A phenylalanine on a loop near the C-terminus was the most distinctive residue of the site on this target, a bacterial cupin domain-containing protein. The binder was a nanobody, numbered here sequentially and not by an antibody scheme.

Target sequence: MPFIAHHDAPAFSLHGASFTGLASPTRGATETAVWLVALAPGTPGTPHQLTREEVFIGLEGQASATVGDETHEITPGSALIVPAHTTFTINNHSDAPFRAVAVLPVGGQAMLAGQAPFTPPWAA

Starting nanobody: QLQLVESGGGLVQAGGSMRLSCAASGSIDNYWMGWHRQAPGKQRELVAAIRNELAVYDDSVKGRFTISRDNTKNTVYLQMNSLKVEDTAVYYCARYNNSTFKPEYWGQGTQVTVSS

The two are predicted to dock like this:
Amino acid sequence: MPFIAHHDAPAFSLHGASFTGLASPTRGATETAVWLVALAPGTPGTPHQLTREEVFIGLEGQASATVGDETHEITPGSALIVPAHTTFTINNHSDAPFRAVAVLPVGGQAMLAGQAPFTPPWAA
Amino acid sequence: QLQLVESGGGLVQAGGSMRLSCAASGSIDNYWMGWHRQAPGKQRELVAAIRNELAVYDDSVKGRFTISRDNTKNTVYLQMNSLKVEDTAVYYCARYNNSTFKPEYWGQGTQVTVSS
């Protein structure tokens, strides 16, 4: 079915980050993976890359994003485009939660320095 | 093929702690390994998963459970603290396909029963 109710969406925690899996192959998507990300107040990011382009759309709060050597602030209604194979980090330096939508093509994988690519649980 | 053997389950009072172990017959290095649980009448659900140093948790166990691994023993652990009656389930170890994040190999399961 093409509909995922919020209460049916799995939630994953990773330190101060929370990920709510919405669209993905497990939940019936064939081309586009979509999840919600929330960063608790003061949450630092982890530098990483994706094998495909990832787009973030700010929903609530603010976060500082570094993509390659550029730094931007993500706020509600803004979009961040992270090109494939480009190191990026998103940090919530504020005292309020940051929330965004993340979009990645199905089959996109995360890469941490020195490690083989893997599909994140929320995008699988 | 790969075999996974869970141990450490049993009966524990609410508020207590328990550690589960999962011994793999082959390498767990660079694989997603995880714990799932199945309560009576419910579907098997992910509890926690780990790949190298990256650990993820279902929100229902965050802050109470810790997944860890020892690659020299090909063993994955689940430390369960502050146990609640709703944690009662059969707990299964799994090794995942890294590209799809789908379990490919399962252990036999170990019962955890939390009494009030």

That phenylalanine, F118, shared its loop with Q115, A116 and T119, just before the helical P121 and W122. The target's strand from A11 to L14 formed another part of the site. The nanobody met F118 with W32 from CDR1 and with R51 and L54 from CDR2, while its Y57 paired backbones with target S13.

All structures and effects described here came from computation, not from experiment. Each mutant was compared with the parent sequence, the best design up to that point.

## Mutant 1: N52E + T100R + F101M

The combination N52E + T100R + F101M was predicted to bind worse than the starting nanobody. Originally, N52 hydrogen-bonded to target Q115, T100 grazed target A124, and F101 rested against target P121 and A124. The mutant could not be placed reliably, so its new contacts were unknown.

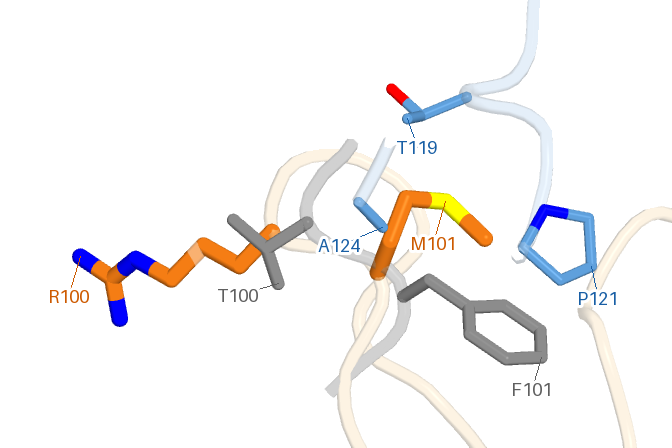
F101M and T100R are overlaid on the parent pose near target T119, P121 and A124, with old side chains gray, new ones orange and target residues blue. Here and below, any dashes link polar atoms that lie close in one sampled model; the text follows the consensus of the predictions, so the two can differ.

## Mutant 2: S99N + F101M

Predicted affinity was lower with S99N + F101M, both in CDR3. The backbone of S99 had hydrogen-bonded to target T119, but no dependable pose showed whether asparagine kept that bond. Flexible methionine may have covered target P121 less well than a flat ring, although that edit was never tested alone.

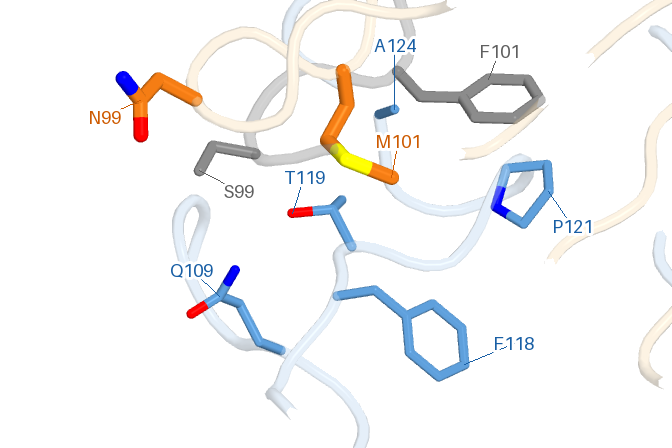
F101M and S99N are laid onto the parent pose beside target Q109, T119 and P121.

## Mutant 3: W32V + S99Q

W32V + S99Q came out behind in the prediction. The nanobody's W32 had spanned target F118 and P121, a surface that valine was probably too small to cover. The complex was uncertain, and glutamine, at a position that had bonded to target T119, could also have contributed.

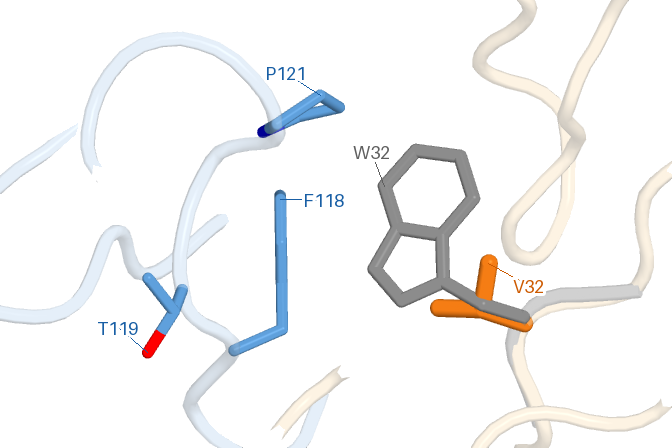
W32V is superimposed on the parent pose with target F118, T119 and P121.

## Mutant 4: L54F + F101Y

Together, L54F + F101Y were predicted to weaken binding. L54 had nestled against target L14 and F118, and F101 against target P121 and A124. A bulkier ring or an added hydroxyl might have fitted these nonpolar patches poorly, but no trustworthy structure emerged to confirm it.

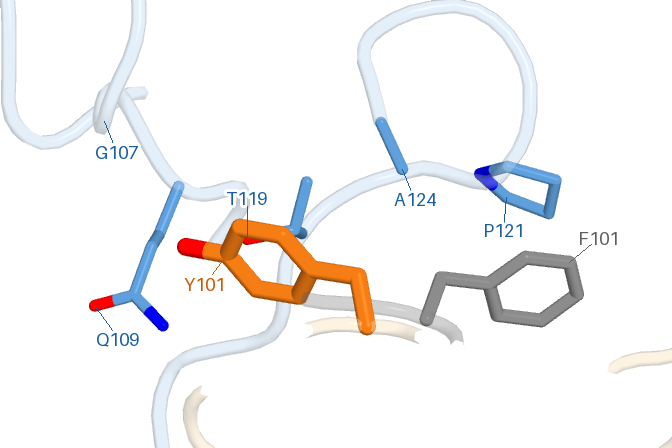
F101Y is set on the parent pose near target Q109, P121 and A124.

## Mutant 5: R51Q + V56Y + F101V

The mutant R51Q + V56Y + F101V had lower predicted affinity. R51 had lain against target F118 and hydrogen-bonded to target Q115 and the A116 backbone, while V56 and F101 both touched target P121. With all these side chains resized and the pose unresolved, the cause could not be singled out.

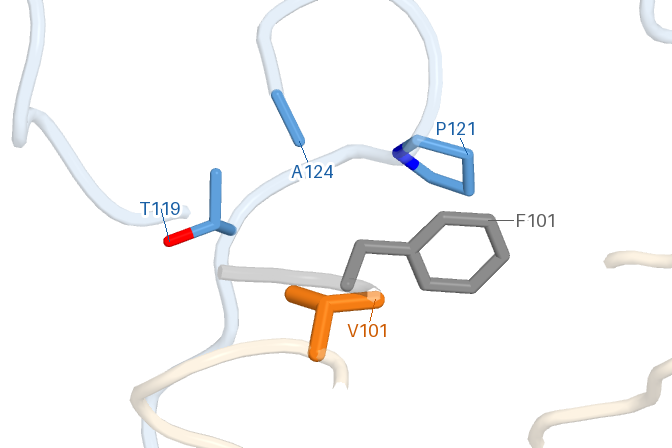
F101V is shown with target T119, P121 and A124.

## Mutant 6: N30D + N98D

N30D + N98D came out ahead in the prediction and became the parent sequence. Position 30 in CDR1 had no persistent contact before or after, and position 98 in CDR3 kept its backbone hydrogen bond with target T119. Elsewhere, V56 lost touch with target P121, and F101 with target A124. These contacts did not explain the gain from the two acidic residues.

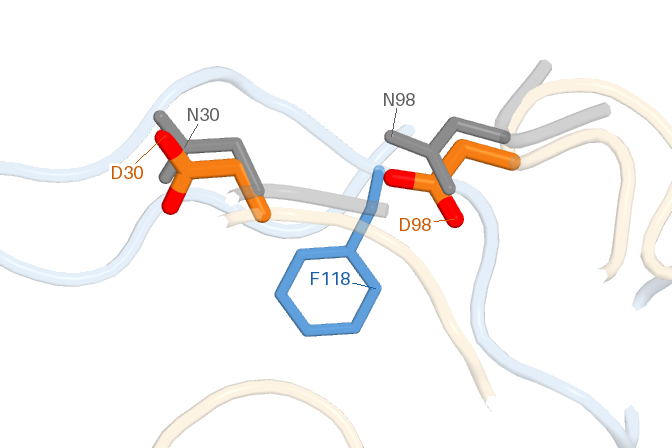
N98D and N30D appear with target F118.

## Mutant 7: R51F + Y57T

With R51F + Y57T, the nanobody was predicted to bind worse. F51 lay against target A116 and F118 but could not keep arginine's hydrogen bond to target Q115. T57 preserved the backbone pairing with target S13.

W32 and D59 gained bonds to the target backbone at T119 and A11, respectively, and F101 regained target A124, but D98 lost its bond with target T119. In this background, the losses may have outweighed the gains.

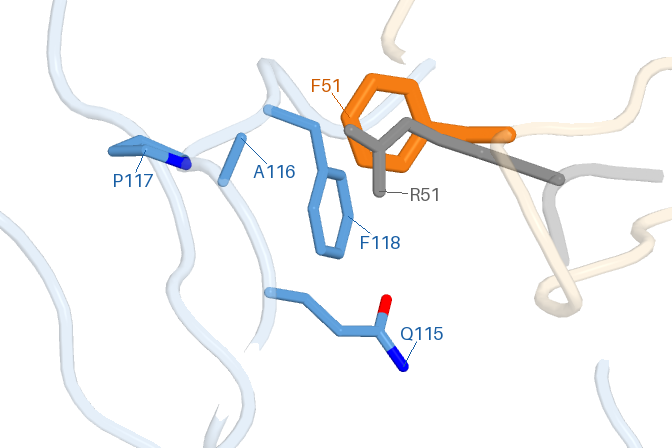
R51F is drawn beside target Q115, A116, P117 and F118.

## Mutant 8: D58V + F101K

Predicted affinity was far lower for D58V + F101K. D58 in CDR2 had only brushed target A11, whereas F101 had covered target P121. Charged lysine was plausibly a poor partner for the nonpolar proline ring, though the mutant had no reliable pose and valine's share remained unknown.

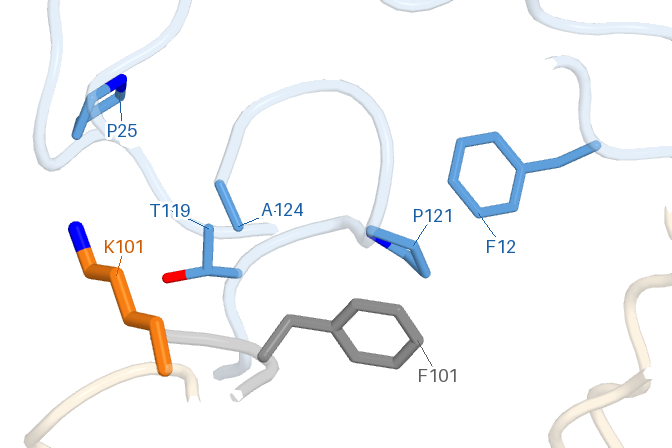
F101K is overlaid on the parent pose near target T119, P121 and A124.

## Mutant 9: W32L

The single edit W32L was predicted to weaken binding greatly. Tryptophan had contacted target F118 and P121, and with leucine no convincing complex formed. Since leucine is also hydrophobic, the result suggested that this position needed the breadth of the aromatic indole.

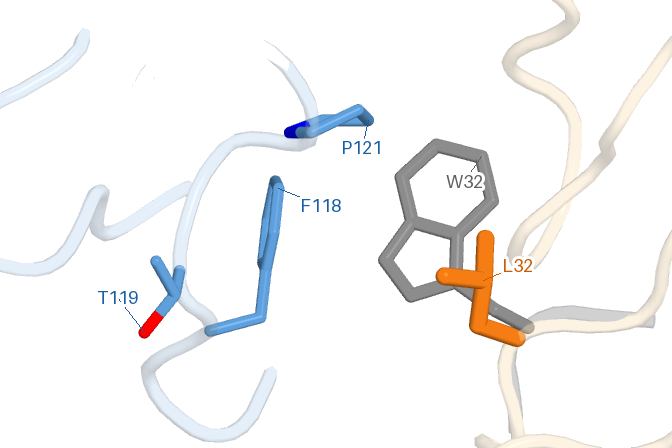
W32L is laid onto the parent pose beside target F118, T119 and P121.

## Mutant 10: N52L

N52L came out behind in the prediction. Leucine still touched target Q115, but the hydrogen bond made by asparagine was gone. The two side chains are similar in size, so the loss of a polar partner for the glutamine was the likely cost.

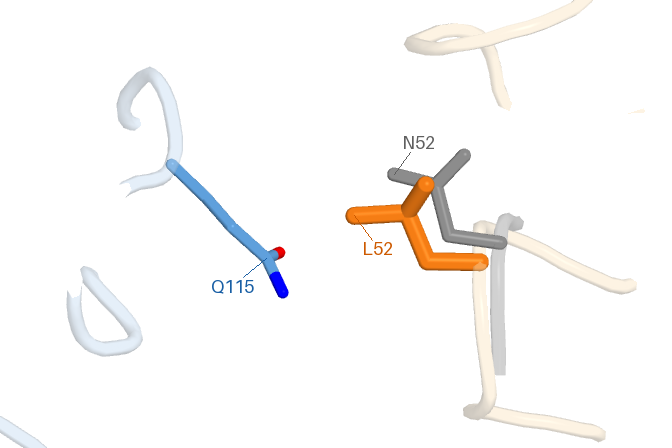
N52L is shown next to target Q115.

## Mutant 11: D58M

D58M was predicted to strengthen binding and was carried forward. Where aspartate had scarcely reached target A11, methionine settled against target P10 and F12. Its longer, nonpolar side chain probably suited those rings better than a short, charged one that is costly to strip of water.

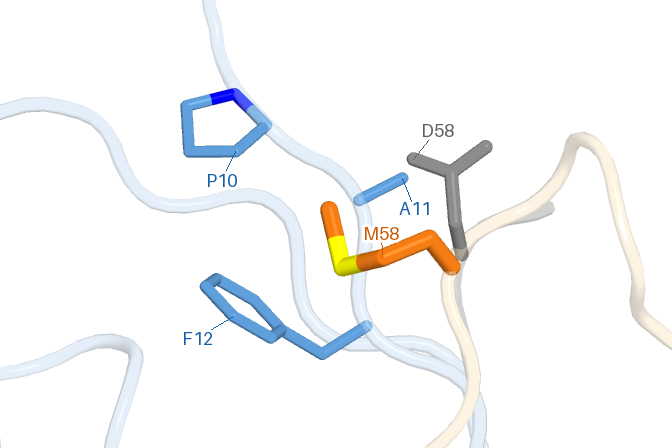
D58M appears beside target P10, A11 and F12.

## Mutant 12: R51M + Y57H

The pair R51M + Y57H fell far behind in the prediction. Methionine could not reproduce arginine's hydrogen bonds to target Q115 and A116, and it offered no ring to target F118 in return. That may have mattered, but with the pose uncertain, so may the histidine, which replaced a residue paired with target S13.

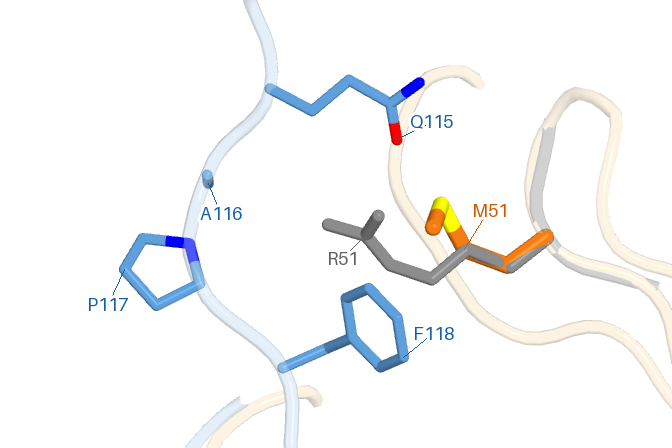
R51M is superimposed on the parent pose with target Q115, A116 and F118.

## Mutant 13: R51F + Y57T + D98N

Predicted affinity was higher with R51F + Y57T + D98N, and all three edits entered the parent sequence. F51 gave up arginine's hydrogen bonds but stayed against target F118, and T57 kept the pairing with target S13. The restored N98 held the backbone bond with target T119 and also touched target F118. In addition, W32 bonded to the target's T119 backbone, E53 bonded to target Q115, and V56 met target W122.

R51F + Y57T had come out behind in mutant 7, so their effect apparently depended on context. That could have meant N98, the newly acquired M58, or both.

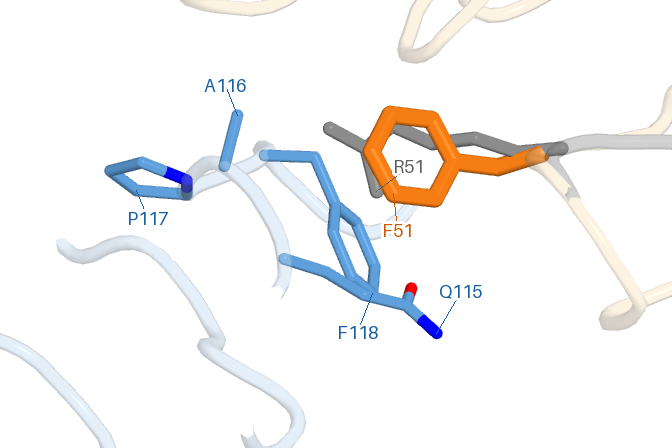
R51F is shown with target Q115, A116, P117 and F118.

## Mutant 14: M58L

M58L came out about level in the prediction, and methionine was retained. Leucine kept the contact with target F12 but not P10. Framework residues L46 and D59 gained contact with target F12, and L46 also with target P121, while V56 lost target F12 and S99 lost a hydrogen bond to target Q109. These shifts may have roughly cancelled.

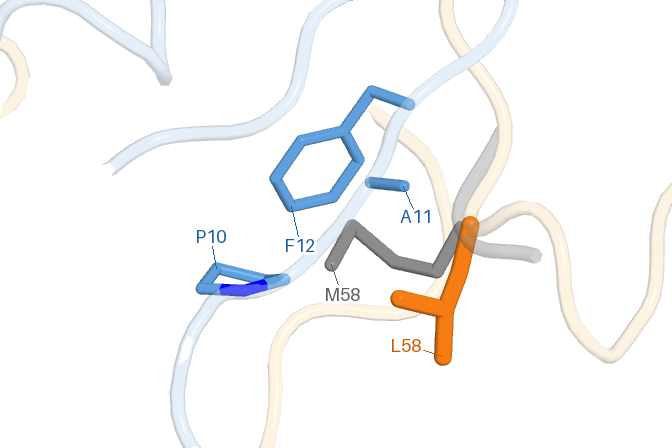
M58L is drawn near target P10, A11 and F12.

## Mutant 15: V56S

The V56S mutant was predicted to bind much worse. Valine had sat against the aromatic target residues F12 and W122, and its replacement left no well-defined complex. Small, polar serine probably could not fill that hydrophobic space.

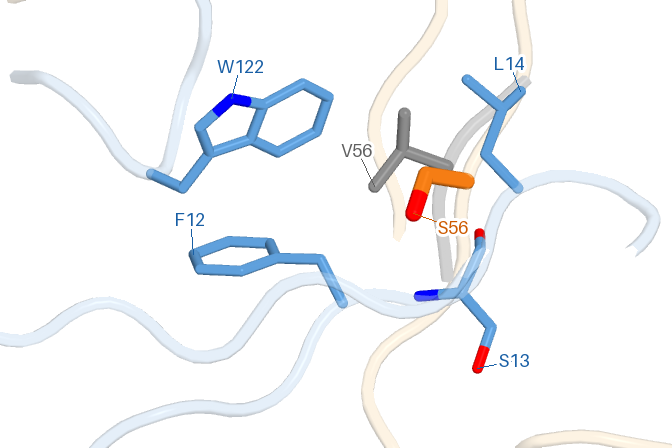
V56S is set on the parent pose among target F12, L14 and W122.

## Mutant 16: F51Y

F51Y left predicted affinity essentially unchanged and was not adopted. Tyrosine stayed against target F118 and added a hydrogen bond to the target's A116 backbone. That gain was perhaps offset by the loss of the bonds from W32 to target T119 and from E53 to target Q115, and of the V56 contact with target W122.

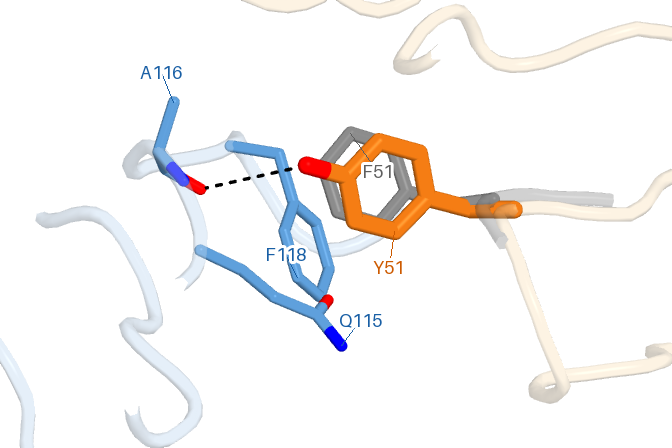
F51Y appears beside target Q115, A116 and F118.

## What the predictions favored

The best design was mutant 13, which differed from the start by N30D + R51F + Y57T + D58M. It was predicted to bind far better than the starting nanobody, with a confidently modelled interface in which D30 touched target A116.

Final nanobody: QLQLVESGGGLVQAGGSMRLSCAASGSIDDYWMGWHRQAPGKQRELVAAIFNELAVTMDSVKGRFTISRDNTKNTVYLQMNSLKVEDTAVYYCARYNNSTFKPEYWGQGTQVTVSS

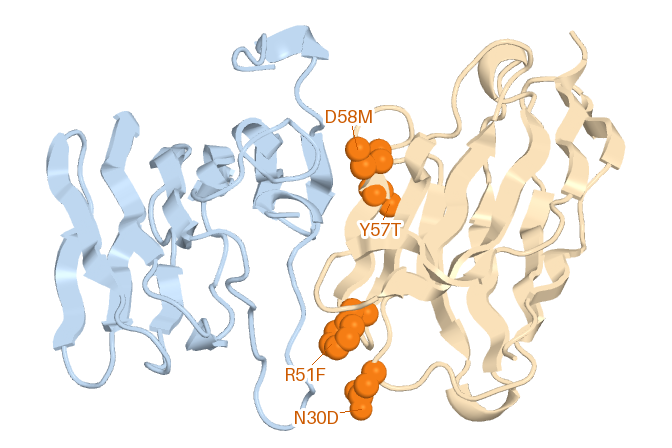
The final complex shows the target in pale blue and the nanobody in pale orange, with side chains that differ from the start as orange spheres.

The predictions favored a binder that covered target F118 and P121 with large nonpolar side chains: tryptophan at 32, leucine at 54, phenylalanine at 101 and, in the final background, phenylalanine or tyrosine at 51. Around target F12, they favored valine at 56 and methionine or leucine at 58. Hydrogen bonds bordered this packing, with the nanobody's N52 and E53 engaging target Q115, and its backbone pairing with target S13 at position 57, A11 at 59 and T119 at 98.

The clearest edits to avoid were shrinking W32, making V56 small and polar, and making N52 hydrophobic, since each alone lowered predicted affinity. Every mutant that replaced F101 also came out behind, although always with other edits present, so keeping its ring against target P121 was the safer choice.